# Design review: a nanobody against a bacterial family 2 glycosyl transferase

Target sequence: MRVSLIITTYNWQEALALVLASALRQTRLPDEIIVADDGSADGTSELVREVARQTPIPVHHCWQEDKGFRAARARNRAIAAATGEYVILIDGDIVPDRHFIEDHLLAARQGFFVQGGRVLLDQRRTRELLAGREVNLSFFARGLANRKNALRSRLLSLFFSCQAHGLSGIKTCNFAFFRADALAVNGFAEDFEGWGREDSDFAARLLNYGSRRWNLRFQAVAFHLYHPVQSRERLPANDTLLARTVTDNLVWCVNGIQKSTIESQKQ

Starting nanobody (VHH): EVQLVESGGGLVQPGGSLRLSCVGSGRFYNVGSMGWYRQAPGQEPEFLARIYALGLTTYADSVKGRFTISRDLAKSTVYLQMDYLKPEDTAVYYCNARMSPRGDKAWGQGTQVTVSS

Structure prediction before any mutation:
């Protein structure tokens, strides 16, 4: 099964470098990498170009003009460009464990999308990793939040991974799905701008489509670099958009990958 | 504060080699990547090379294949090996550190490289 790794990024070339280097050290390599760039103006373009030259794995830079926080659009453009049957989606500050791709592929099952977990790093551990120093990332290490998520065990995964039925804990920073299912719901709703809720809306429409949520525990381990809190100014408007999707059981979003002109269903 | 001190510049004949060093000190724990730039008189500064975590490197097309960036984390030192030097490589060479995540920059004082017969 071919897999596309999509990495969302904005103006943090050092984090992206670490994430890309880690993605190229996987026990099972992705079949392609797509950098979904929400308008970086730093050295990101040069970095992606150089990484692409250093590996036989296709690495594509999918850049869009910076018009604020538009992660949904950046992800949609990457999903549209993807050639893999299966898509793994992470943020450009998510450092995958060595078995991350392998573990996601083992969990892949038709009719499901996968919500993975993350370990939160404090500021000190983040600086050490970005500087290239050896950092203890085991369960017992200092500076971890959600430290149970640093354990990798197939046995624990069999006991604790489960189907979930709601939107609580949806985060597309460690998320996987079949590309065909994303197309069936028309990807992310691009009406979501600014931080928040575009990921929950996507998951809601997958659930309404008939896909099921699998919470993957103790596999596909990923470490989230520390970063300053994003503006939440748009969150009330985004909550209103999400509420409509849930209340009306929407599947297809009008402003998604395909820009539909069909307005007759608004009644 | 991060302090950077370059050394290893000098006069060299065309076709020769030089190795620049940049020793970092101070609050170096905030550094996310290290790079080299150069500036000739009357010119804009030119990016040459950068090194990231896990040994990932990038190079400007003008120096790719001739220049090699490397570092020694234990010594807080970054190097630029310059081979097959040409008169157009004559410039002041600056070491640069980018702080992460904000992208603030620290610069060294520069070291003169002169390529002349």
């Amino acid at each position: 099964m071919r897999v596309s790794l999509i990495i969302t990024t904005y103006n943090w070339q050092e984090a992206l470098a670490l994430v890309l280097a880690s993605a190229l050290r996987q026990t099972r390599l992705p079949d392609e990498i797509i950098v979904a760039d929400d308008g970086s103006a730093d050295g990101t373009s040069e970095l992606v170009r150089e990484v692409a030259r250093q590996t036989p794995i296709p690495v594509h830079h999918c850049w869009q003009e910076d018009k604020g926080f538009r992660a949904a659009r950046a992800r949609n453009r990457a999903i549209a460009a993807a050639t893999g049957e299966y898509v793994i989606l992470i943020d450009g500050d998510i450092v995958p464990d060595r078995h991350f791709i392998e573990d996601h592929l083992l969990a892949a099952r038709q009719g499901f999308f996968v919500q993975g977990g993350r370990v939160l790093l404090d500021q000190r551990r983040t600086r050490e990793l970005l500087a290239g120093r050896e950092v203890n990332l085991s369960f017992f290490a200092r500076g971890l939040a959600n430290r149970k998520n640093a354990l990798r065990s197939r046995l624990l995964s069999l006991f604790f991974s489960c189907q979930a039925h709601g939107l609580s804990g949806i985060k597309t920073c460690n998320f996987a799905f079949f590309r065909a299912d994303a197309l069936a719901v028309n990807g992310f709703a691009e009406d979501f701008e600014g931080w928040g809720r575009e990921d929950s809306d996507f998951a809601a429409r997958l659930l309404n489509y008939g896909s099921r949520r699998w919470n993957l525990r103790f596999q596909a381990v990923a470490f989230h670099l520390y970063h300053p809190v994003q503006s939440r100014e748009r969150l009330p408007a985004n909550d209103t958009l999400l509420a409509r999707t849930v209340t009306d059981n929407l599947v297809w979003c009008v402003n998604g990958i395909q820009k539909s002109t069909i307005e007759s269903q608004k009644q | 504060e991060v302090q950077l001190v370059e050394s290893g510049g000098g006069l060299v004949q065309p076709g020769g080699s030089l190795r620049l060093s940049c020793v970092g000190s101070g609050r170096f724990y905030n550094v996310g990547s290290m790079g080299w730039y150069r500036q000739a008189p009357g010119q804009e500064p030119e990016f040459l090379a950068r090194i990231y975590a896990l040994g990932l490197t990038t190079y400007a097309d003008s120096v790719k294949g001739r220049f090699t960036i490397s570092r020694d984390l234990a010594k807080s030192t970054v190097y630029l090996q310059m081979d097959y030097l040409k008169p157009e490589d004559t410039a002041v060479y600056y070491c640069n550190a980018r702080m992460s995540p904000r992208g603030d920059k620290a610069w060294g004082q520069g070291t003169q490289v002169t390529v002349s017969s």

The site on the glycosyl transferase was largely helical. In the starting model, the binder's CDR2 lay across target residues A17, L18, A21, L47 and V51, next to the polar E50 and Q54. CDR3 met the target's W12, Q13 and E14, while CDR1 reached E14 and R127. Numbering runs sequentially along each chain, without an antibody scheme, and every edit is to the binder.

All structures and binding effects here were computed, and none was measured.

## Round 1: Y59F

Carrying Y59F, the binder was predicted to bind about as well as the starting design. This CDR2 position only grazed the target's E50 with either ring, so its hydroxyl probably contributed little. The binder's N30 also lost its hydrogen bond to target R127, at no evident cost. The starting sequence remained the working design.

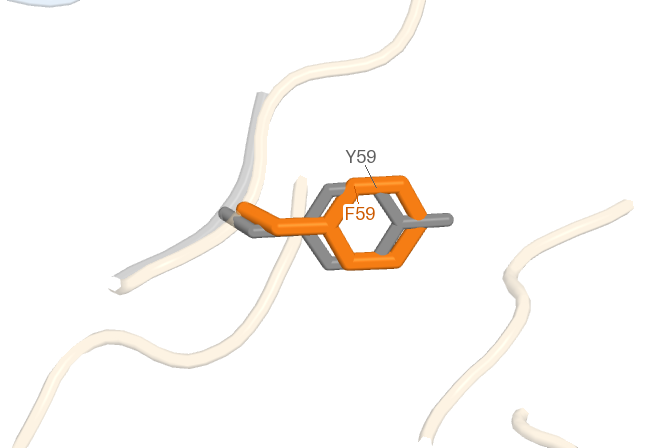
Y59F, old side chain in gray and new in orange, with no target residue (blue in these close-ups) near enough to draw. In every panel, a dashed line is a polar contact in that particular model; the description keeps to bonds found in a majority of the models.

## Round 2: T58I

Predicted affinity for the target improved after T58I. Both side chains at this CDR2 position rested against the target's L47 and E50. Isoleucine keeps threonine's branching but is larger and nonpolar, which plausibly suited the leucine and the aliphatic stem of the glutamate. The bond from binder N30 to target R127 again disappeared. T58I entered the working design.

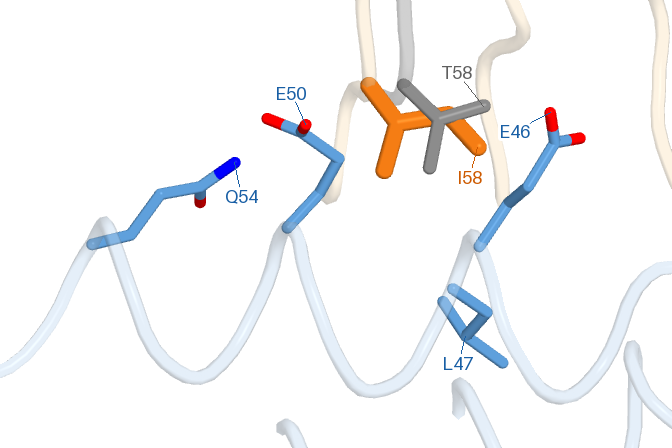
T58I beside target residues E46, L47, E50 and Q54.

## Round 3: S33R and L56V

Computed affinity following S33R and L56V turned out far lower. In CDR1, serine had hydrogen-bonded to the target's E14, whereas arginine bonded to Q13 and formed no salt bridge with the glutamate. In CDR2, leucine had sat against target A17 and V51, which the shorter valine only brushed. The binder's A53 also left target L130. Either edit could have been responsible, and both were dropped.

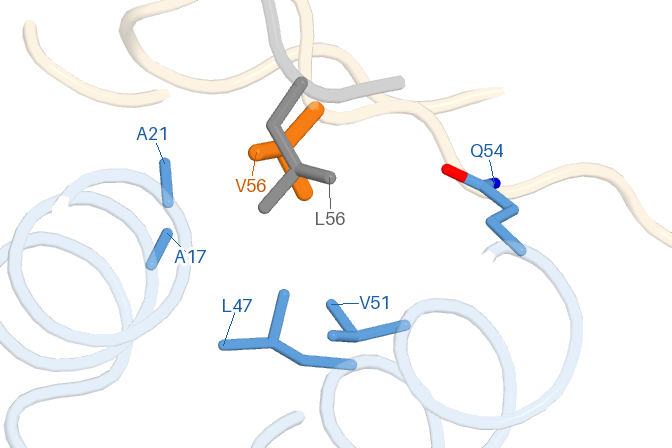
L56V among target residues A17, A21, L47, V51 and Q54.

## Round 4: S100D

With S100D, the binder was expected to bind worse than the working design. Aspartate kept this CDR3 position's hydrogen bond to target W12 and reached L130, but it placed a negative charge near E14. That repulsion may explain the decline, together with the loss of binder R98's salt bridge to target D42 and binder P101's contact with W12. Serine stayed.

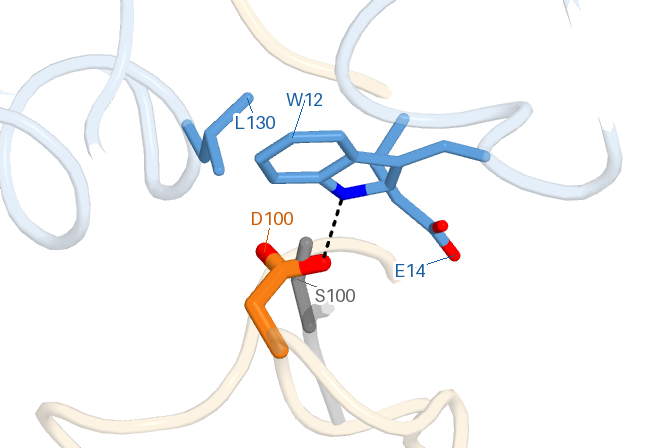
S100D with target residues W12, E14 and L130.

## Round 5: Y52L

After Y52L, predicted affinity was greatly reduced. The CDR2 tyrosine had hydrogen-bonded to the target's Q13 and lain against Q13, E14, A17 and L47. The leucine variant could not be placed reliably on the target. Leucine has neither the broad ring nor the hydroxyl, and this mixed polar and nonpolar patch may need both. The edit was discarded.

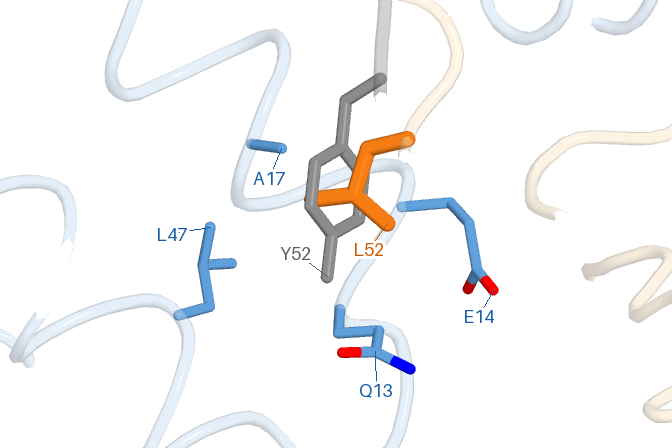
Y52L with target residues Q13, E14, A17 and L47.

## Round 6: Y29W

Modelled affinity following Y29W was essentially unchanged. Tyrosine and tryptophan both leaned on the target's R127 from CDR1. Either aromatic face can accommodate an arginine, and the larger ring found no additional partner. The working design kept tyrosine.

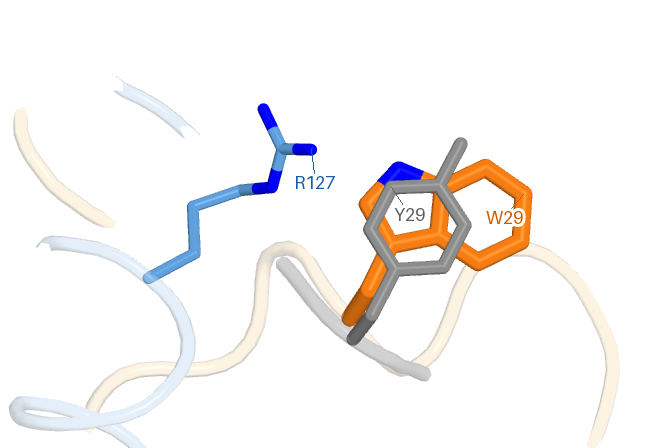
Y29W next to target R127.

## Round 7: R50G and Y59H

Carrying R50G and Y59H, the binder was predicted to bind much worse. These CDR2 residues had made only glancing contacts, R50 with target Q13 and Y59 with target E50, yet the variant yielded no dependable bound structure. The contacts do not explain so large a drop. Glycine may have loosened the support for CDR2, but neither edit was tested alone, and neither was kept.

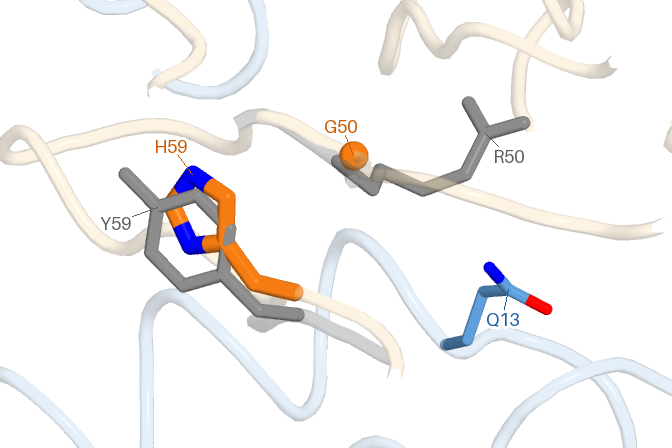
R50G and Y59H, with target Q13.

## Round 8: Y52I and P101L

Predicted affinity after Y52I and P101L fell sharply. Isoleucine retained only the contact with target A17, giving up tyrosine's hydrogen bond to Q13. In CDR3, leucine exchanged proline's contact with target W12 for Q123, R127 and Y226. The binder shifted, and its L54 lost hold of target A21 and R25. Given round 5, removing Y52 was the likelier cause, although P101L was not isolated. Both edits were set aside.

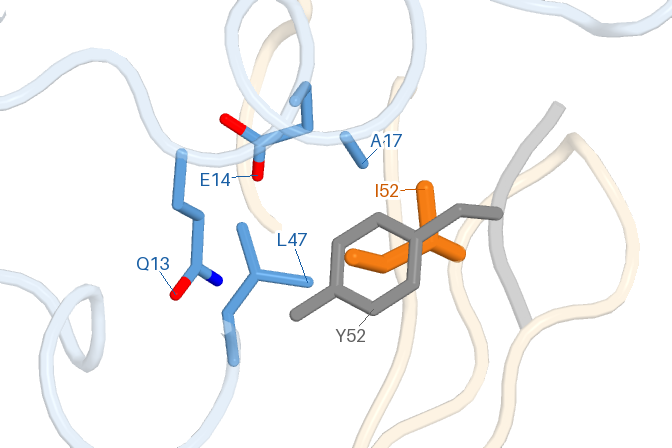
Y52I with target residues Q13, E14, A17 and L47.

## Round 9: R98Y and S100K

Affinity following R98Y and S100K was computed to be far lower. In CDR3, R98 had formed salt bridges with the target's E14 and D42, and S100 had hydrogen-bonded to W12. The variant's placement was too uncertain to assign new contacts. Tyrosine cannot supply arginine's charge, and lysine may have been too long for serine's place. The working design was unchanged.

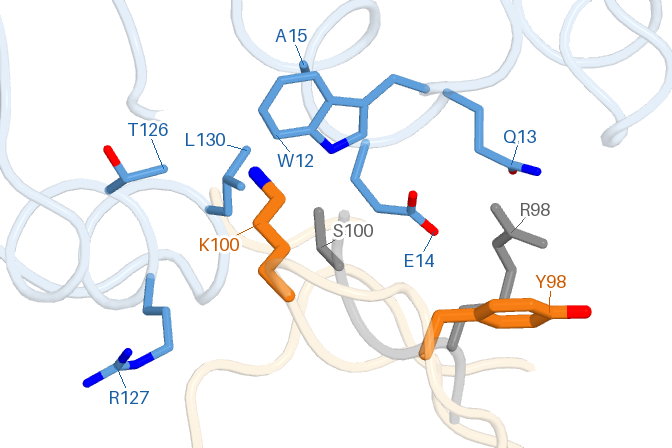
R98Y and S100K laid onto the earlier design's pose, near target residues W12, Q13, E14, R127 and L130.

## Round 10: N30E and K105E

Bearing N30E and K105E, the binder was predicted to bind better than the working design. CDR1 position 30 only skimmed target R127 before and after, and CDR3 position 105 had no lasting target contact. The only new contact was between binder S100 and target E14, which hardly explains the gain. A more negative binder might suit the site's arginines at a distance, but no new salt bridge appeared. Both edits were carried forward.

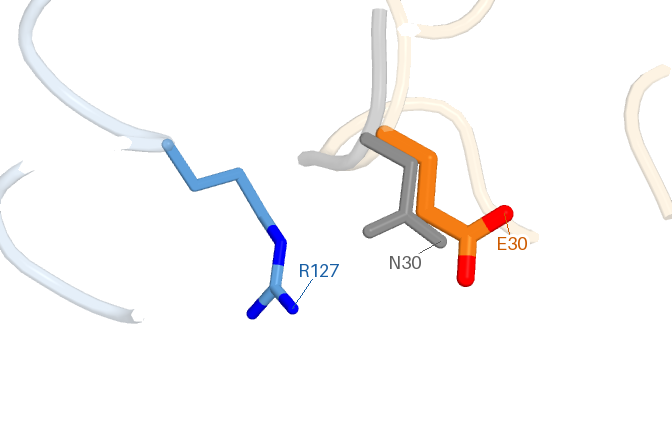
N30E near target R127.

## Round 11: Y29E and S100A

Expected affinity after Y29E and S100A was much reduced. Despite its complementary charge, glutamate at 29 scarcely met target R127, where tyrosine had packed, although binder E30 now lay against it. Alanine at 100 touched target L130 but lost serine's hydrogen bond to W12 and its contact with E14. The ring, the hydroxyl or both may have mattered. Neither edit was retained.

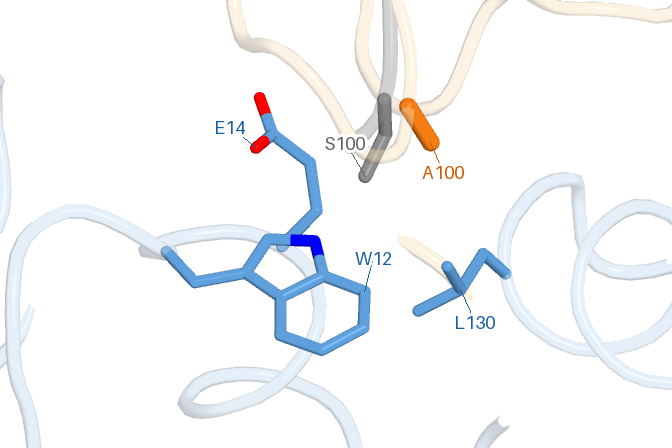
S100A with target residues W12, E14 and L130.

## Round 12: E30N and T57I

Predicted affinity following E30N and T57I came out far lower. The restored asparagine stayed at the fringe of target R127. CDR2 position 57 kept its hydrogen bond to target Q54, which ran through the backbone. Elsewhere, the binder's framework R71 lost a hydrogen bond to the backbone of target A131, and binder S100 parted from E14. Contacts at the edited positions left the drop unexplained, and E30 and T57 stayed.

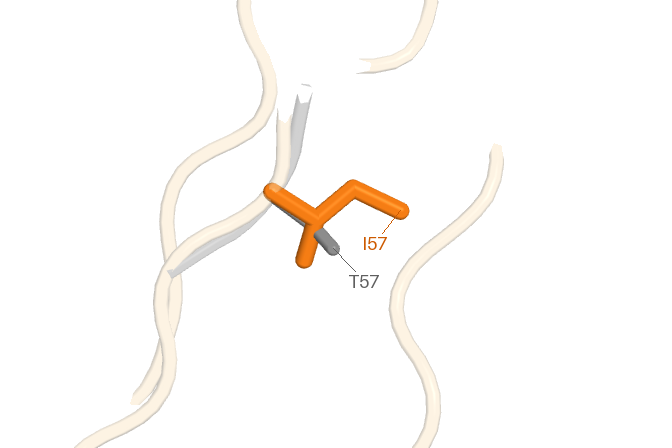
T57I, with no target residue near enough to draw.

## Round 13: L56A and S100A

With L56A and S100A, the binder was modelled to bind much worse. Alanine at 56 no longer reached target A17 or V51. Alanine at 100 traded target W12 and E14 for R127 and L130. The binder moved, separating its L54 from target A21 and its T57 backbone from Q54. This echoed round 3 in suggesting that position 56 needs leucine's reach, though both rounds included a second edit. The pair was dropped.

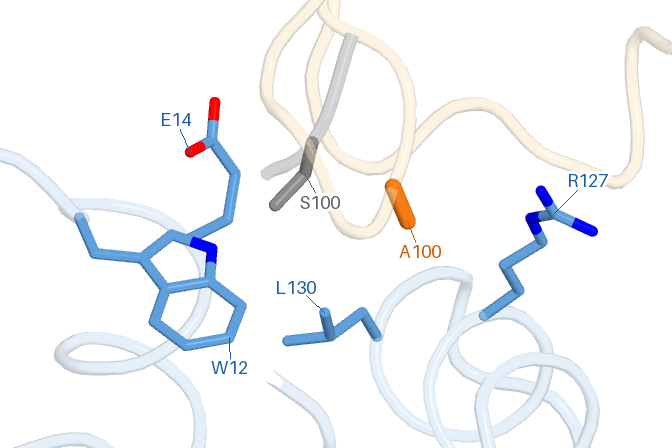
S100A with target residues W12, E14, R127 and L130.

## Round 14: G55D and P101F

Predicted affinity for the target rose after G55D and P101F. CDR2 position 55 made no stable target contact as either residue. Phenylalanine at 101 kept proline's contact with target W12 and extended to Q123, T126, R127 and Y226, a setting of aromatic rings and long side chains that should suit a flat ring. Binder S100 now bonded to W12 through the backbone and touched L130 instead of E14, while binder A53 gained target L18. The wider packing is the plausible explanation, but G55D may have contributed. Both edits were kept.

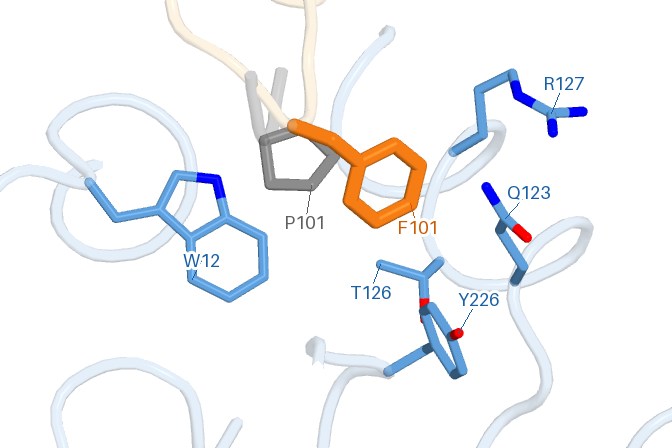
P101F among target residues W12, Q123, T126, R127 and Y226.

## The resulting design

The best design carried N30E, G55D, T58I, P101F and K105E. It was predicted to bind far better than the start, with a confidently modelled interface.

Final sequence: EVQLVESGGGLVQPGGSLRLSCVGSGRFYEVGSMGWYRQAPGQEPEFLARIYALDLTIYADSVKGRFTISRDLAKSTVYLQMDYLKPEDTAVYYCNARMSFRGDEAWGQGTQVTVSS

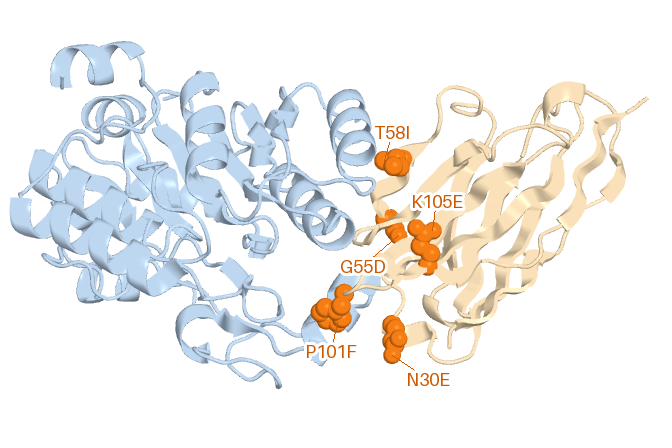
The final complex, with the target in pale blue, the binder in pale orange and side chains that differ from the start as orange spheres.

## What this target wants

The predictions favored a largely nonpolar CDR2 over the target's helices. The clearest single-edit evidence supported tyrosine at binder position 52, spanning target Q13, E14, A17 and L47, and isoleucine at 58, against L47. Leucine at 56 covered target A17 and V51, and variants that shortened it fared poorly. The unedited L54 lay across target L18, A21 and R25.

Around target W12 and E14, the favored binders kept small polar serines at 33 and 100 and a positive arginine at 98. They also had aromatic rings at 29, against target R127, and at 101, reaching from W12 to Y226. These preferences rest mostly on paired edits, as does the case for acidic residues at the peripheral positions 30, 55 and 105.

The predictions argued against an aliphatic residue at 52 and a negative charge at 100, close to target E14. They also advised caution with binder R50 and T57, whose side chains made little contact but whose replacement accompanied large predicted losses.